Substitutions in a minibinder against a Malaciobacter pacificus (p)ppGpp synthetase/hydrolase

The starting design was a 91-residue minibinder that laid its second and third helices across a largely helical surface of its target, a sequence from the bifunctional (p)ppGpp synthetase/guanosine-3',5'-bis(diphosphate) 3'-pyrophosphohydrolase of Malaciobacter pacificus. All structures and binding outcomes here were computed, and none came from an experiment.

Target sequence: MMFSQDNYLKVINYISKVYSDDIESFKHSISVSTEVLYTCIECKLDSDKTNFLITLSCLIDVFSKSNLVYDDIFNDFGFEIAEALESLSLNKMLKNKNQLQENINQILTLDYEIQMIKLADQIIKIENNNTTLKESKFILSCLKNSNLYLSQRLEKKIENLL

Starting binder: RRRRRRRRRRRRRRRRREEGDDDDDVDDTEEGQQEAIDELMERLRARARRYAASGEPPPPYFSEEYLPERRAQIVPVVRLQFKERREERKR

Folding the sequences together gives this model.
């Protein structure tokens, strides 16, 4: 069974309100969710996992690009989404040089299927010139075992920048 | 007064931590890498405890039978993180 279209539409509507004055964050969230959707189809993940990963990918930036906090996500999407999103999010309280390393550490405590969302996010950042070659290579090296399809896709994107 | 060698060692270690960045105290030795690995494994166990406290059963991938597999993922990443820190210091 495929993912729930109604669930995806509800989450898109949710983030359209969250980002009503921030079209770039909305576009980024949709782009990441598109990468994740195609990955779930390619890897033949079941509908519950697909719905979970799509929801999570749509929400990727809400803690950094909006006023939403953990309790908002917990109340609106439940414990499992809130926990995963917190671990996917950068800790802005740390020094800049430590933020990516701590983010990877938090992501490593997540299920493999959730870790791949970081790969998808990085692919979209390359497309939008919102990252560096060094950061992209580091993320790929740390998380390439989380999803073969996305790792190969990210590797190709990195090679096209050289 | 206080002539125990233990208290003098503790004072020196505390002063180093207070003055130094945590990055500066993490070395490339096997002991430093092992401490980082152990810390991440403890985060995994802590996440399982948060599931238990929530009343939700933890997903299977947080169970004890998956810990060796999770460690096998974590060890190479910690080694890569330490390698990146070494390369940053050379610059």

Residues belong to the binder unless marked as the target's. On helix 2, R47 and R50 formed salt bridges with target E83, R43 paired with target E102, and Y51 and S54 rested on target F79. On helix 3, R70 hydrogen-bonded to the target backbone, while V77 and L80 covered a patch around target L108, F138 and C142. Each mutant was compared with its parent sequence, the best design up to that point.

The D23->W mutant, modelled in complex with the target, was seemingly a stronger binder. This helix 1 position traded a salt bridge with target K97 for packing against the same lysine, whose long aliphatic stem may suit an indole ring. Elsewhere, E84 gained a salt bridge to target K134. The mutant became the parent sequence.

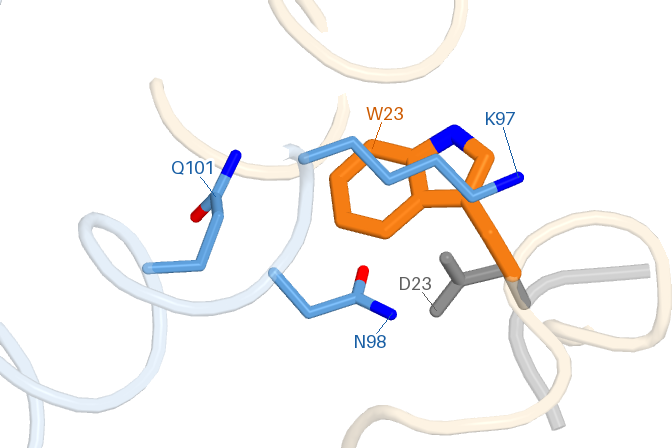
D23->W beside target K97, N98 and Q101, with the old side chain gray, the new one orange and target residues blue. The close-ups each come from a single predicted structure, whose polar contacts are dashed; the description keeps to bonds found in a majority of the models.

Carrying V26->I + E56->S + Y61->H + Q81->I, the binder formed a stronger predicted interaction than the parent sequence. In the loop after helix 2, S56 replaced a like-charge encounter with target E80 by a hydrogen bond, and H61 bonded to target D111 while touching target Y112. On helix 3, I81 gave up glutamine's hydrogen bonds and lay against target Q101 and F138. Position 26 made no lasting contact either way. Relief of repulsion plausibly helped, but the pose shifted and no substitution was isolated. All four were carried forward.

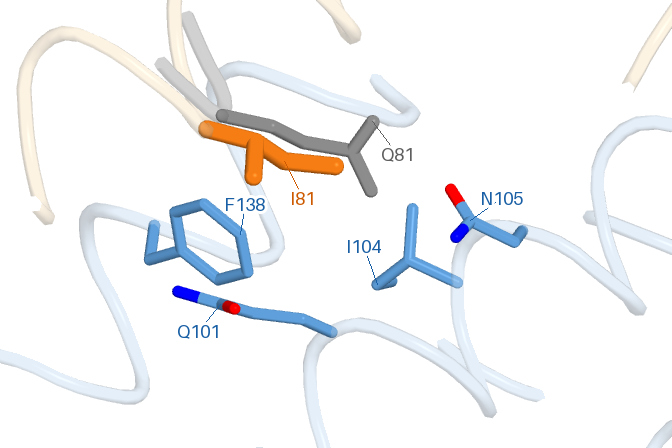
Q81->I with target Q101, I104, N105 and F138.

The computed verdict on D21->E + S56->Q was reduced binding. On helix 1, D21 had hydrogen-bonded to target N98 and the backbone of target K95, whereas the longer glutamate only grazed target E102. Q56 leaned on target F79 without serine's bond to target E80. Either loss could have mattered, and the parent sequence stayed.

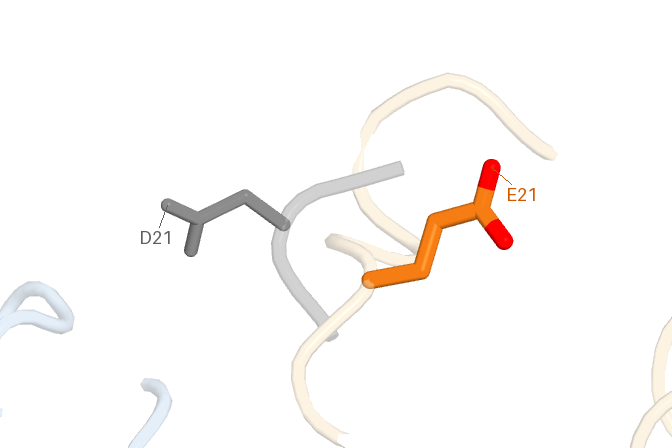
D21->E, with the old binder overlaid on the new pose and no target residue near enough to draw.

With Y51->V, predicted binding weakened sharply. Valine still reached target F79, but the binder shifted, S54 left that ring, and D21 and D24 lost polar contacts. The large aromatic side chain may have seated helix 2 in a way that a short, branched one could not.

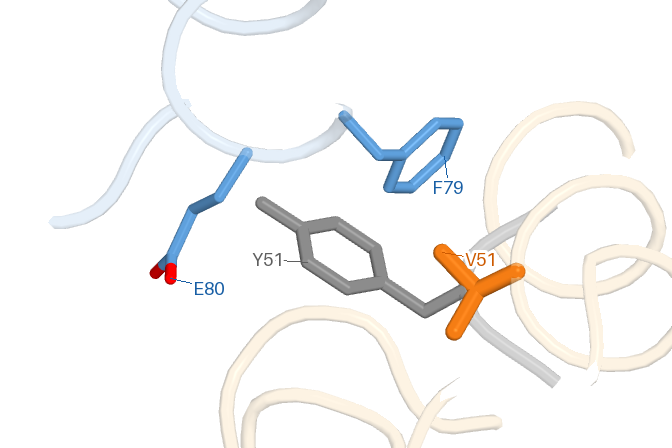
Y51->V with target F79 and E80.

The modelled L40->V mutant seemed no different as a binder. Both side chains lay against target N105 from helix 2, suggesting that a somewhat smaller nonpolar group sufficed there. The parent sequence kept its leucine.

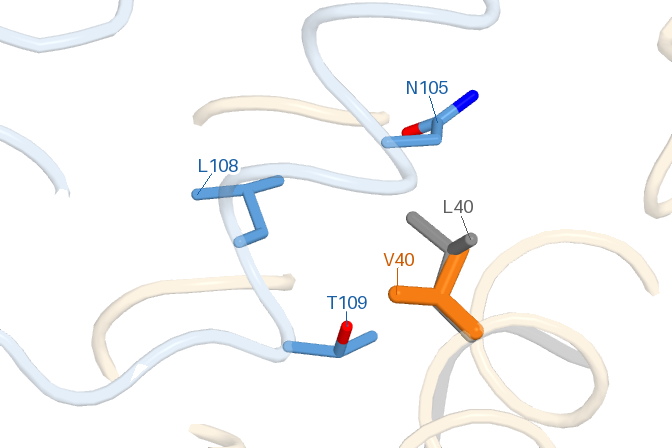
L40->V with target N105, L108 and T109.

Carrying R2->A + L40->A + R70->K + R85->L, the binder was predicted to hold far more weakly than the parent sequence. R70 had bonded to the backbone of both target L108 and L110, but lysine kept only the latter bond. On helix 3, L85 lost arginine's hydrogen bonds to target N98 and Q101. A40 scarcely reached the target, and position 2 had no stable contact. The pose moved, perhaps through these losses combined.

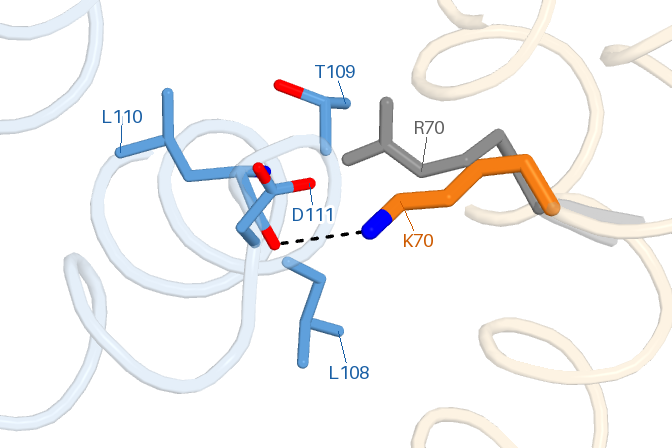
R70->K with target L108, T109, L110 and D111, the old binder overlaid on the new pose.

The predicted verdict on D21->I + R47->L + V77->F + R85->Y was greatly reduced binding. The mutant could not be placed reliably, so its contacts were unknown. Three charged, hydrogen-bonding side chains had gone, and phenylalanine might have crowded the site where V77 met target L108 and C142.

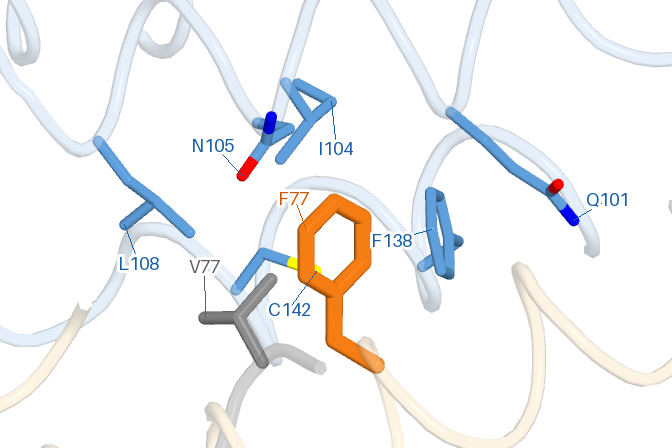
V77->F with target I104, L108, F138 and C142 among its neighbors.

With R17->K + L44->D + R47->H + R70->P, computed binding fell steeply, again without a trustworthy pose. General chemistry offered possible reasons: proline disrupts helices, histidine lacks arginine's reach toward target E83, and aspartate put a charge where L44 had brushed target L108 and T109. R17 had made no steady contact.

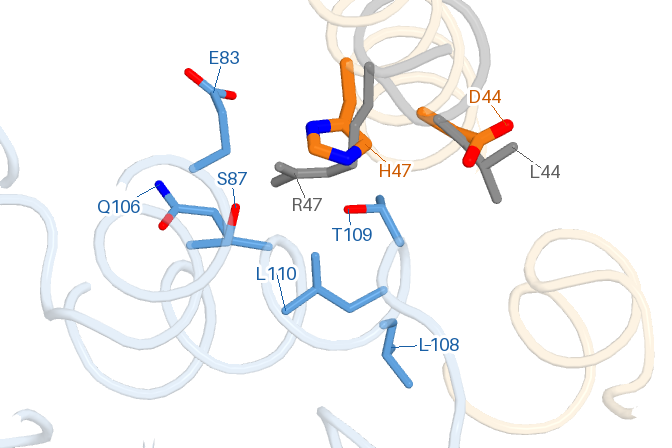
R47->H + L44->D with target E83, S87, Q106, L108, T109 and L110.

The R47->Q + E84->R mutant appeared a much weaker binder in the model. R47 had linked target E83, S87 and T109, whereas neutral glutamine bonded only to the threonine. On helix 3, R84 rested on target F138 as glutamate had. The pose shifted, and losing the R47 network seemed a likely cause, though the charge reversal at position 84 could have contributed.

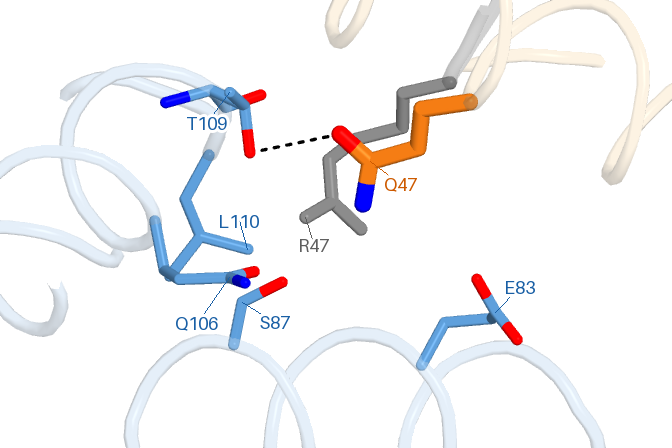
R47->Q with target E83, S87, Q106, T109 and L110.

Carrying R43->Y + E84->A, the binder had a far weaker predicted interaction than the parent sequence, and its placement was uncertain. Tyrosine could not reproduce the salt bridge to target E102, and alanine offered less surface for target F138, but their effects could not be separated.

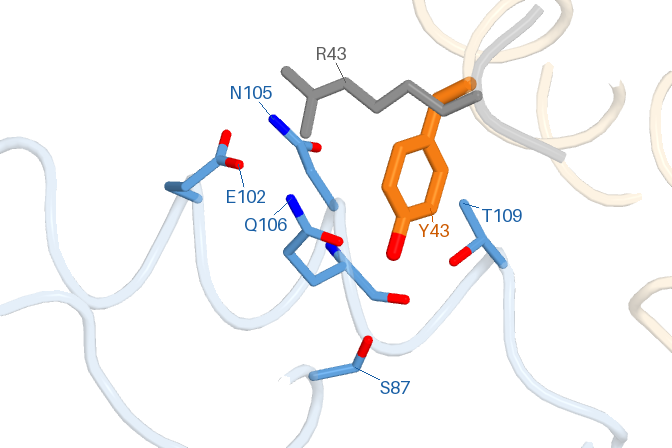
R43->Y with target S87, E102, N105, Q106 and T109, the mutant overlaid on the earlier pose.

The modelled verdict on R50->S + L80->F was reduced binding. Serine gave up the salt bridge to target E83 and only skimmed target F79. F80 kept contact with target F138 and S141 and added target C142, while H61 lost its bond to target D111. The extra packing apparently did not make up for the losses.

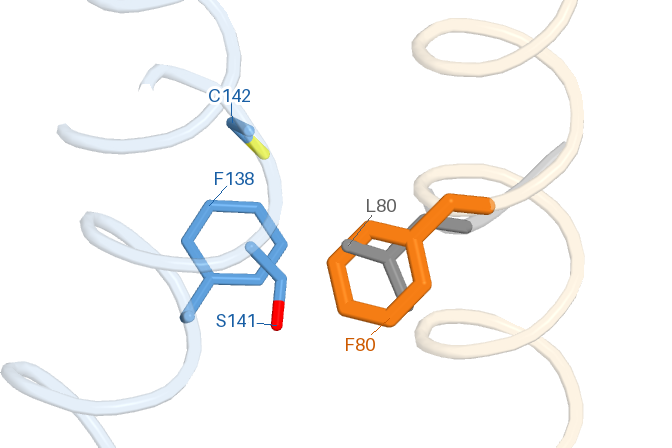
L80->F with target F138, S141 and C142.

With R7->S + D21->E + E69->F + V77->I, expected binding dropped considerably. E21 again failed to keep aspartate's contacts, and F69, on helix 3, lost glutamate's hydrogen bond and packing with target Y112. I77 retained valine's partners, and position 7 stayed unengaged, so the contacts pointed tentatively to positions 21 and 69.

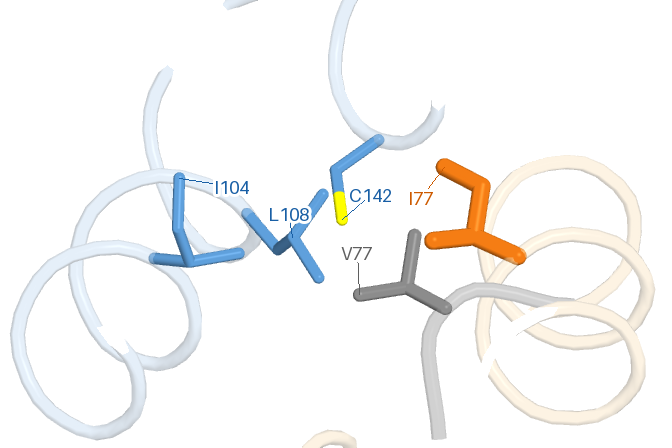
V77->I with target I104, L108 and C142.

The L44->R + R70->F mutant, as modelled, bound far more weakly. R44 gained a bond to the backbone of target T109, while R47 lost its own bond there and the binder moved. F70 lay against target L108 and T109, but its ring could not donate arginine's hydrogen bonds, which may have been the greater cost.

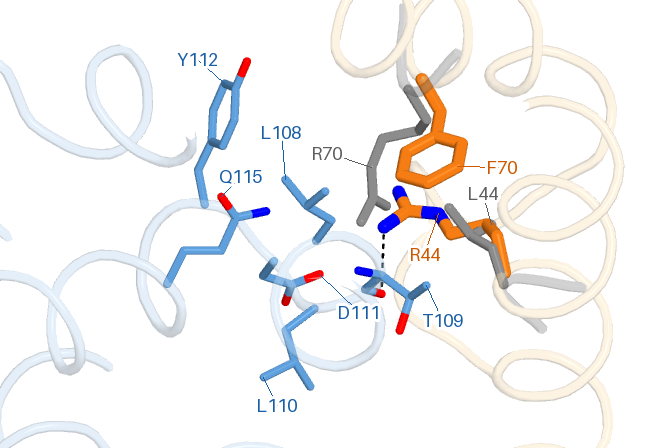
R70->F + L44->R with target L108, T109, L110, D111, Y112 and Q115.

Carrying R85->Y alone, the binder formed a much weaker computed interaction than the parent sequence. Tyrosine hardly met target Q101, where arginine had bonded to both it and target N98. D21 and D24 also lost their bonds to target N98, suggesting that R85 supported a polar network shared by helices 1 and 3.

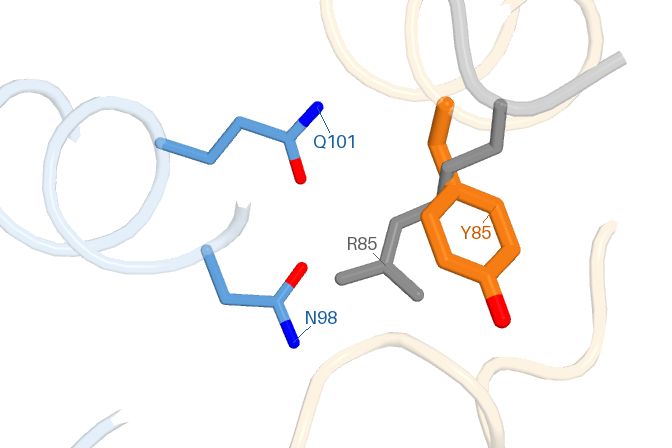
R85->Y with target N98 and Q101.

The predicted verdict on S54->A + E88->D was improved binding. Alanine, which generally favors helices more than serine does, preserved the contact with target F79. Near the end of helix 3, D88 formed a salt bridge with target K134, which E88 had only brushed in the parent sequence. Either could have helped, and both were kept.

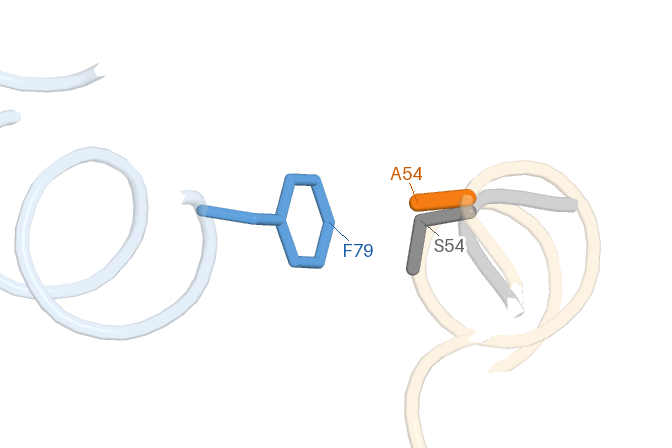
S54->A with target F79.

The best design overall thus carried D23->W + V26->I + S54->A + E56->S + Y61->H + Q81->I + E88->D. It was predicted to bind far better than the starting design, with a confidently modelled interface.

Final binder: RRRRRRRRRRRRRRRRREEGDDWDDIDDTEEGQQEAIDELMERLRARARRYAAAGSPPPPHFSEEYLPERRAQIVPVVRLIFKERREDRKR

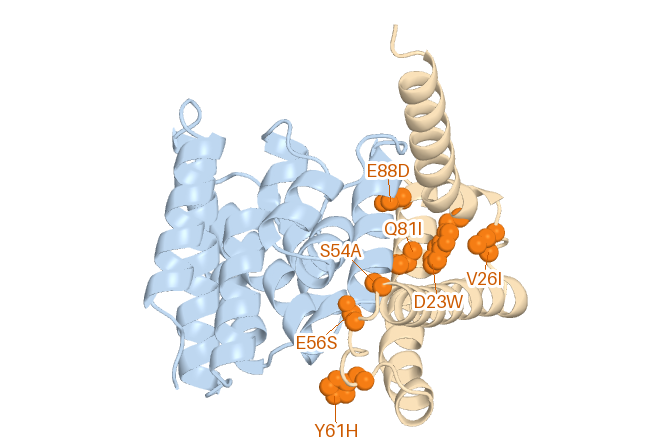
The whole final complex, with the target pale blue, the binder pale orange and side chains that differ from the start as orange spheres.

Against this target, the predictions favored a binder anchored by arginines: R43 at target E102, R47 and R50 at target E83, R70 at the backbone of target L108 and L110, and R85 at target N98 and Q101. Of these, only R85 was tested alone. They also favored large aromatics at positions 23 and 51 and accepted leucine or valine at 40. Less certainly, since these changes came in groups, they favored aliphatic side chains at 77, 80 and 81 over the target's L108 and F138 patch, aspartates at 21 and 88, small neutral residues at 54 and 56, and hydrogen-bonding groups at 61 and 69. They argued against exchanging the anchoring arginines for neutral or aromatic residues, shrinking Y51 to valine, lengthening D21, or leaving an acid at position 56 beside target E80.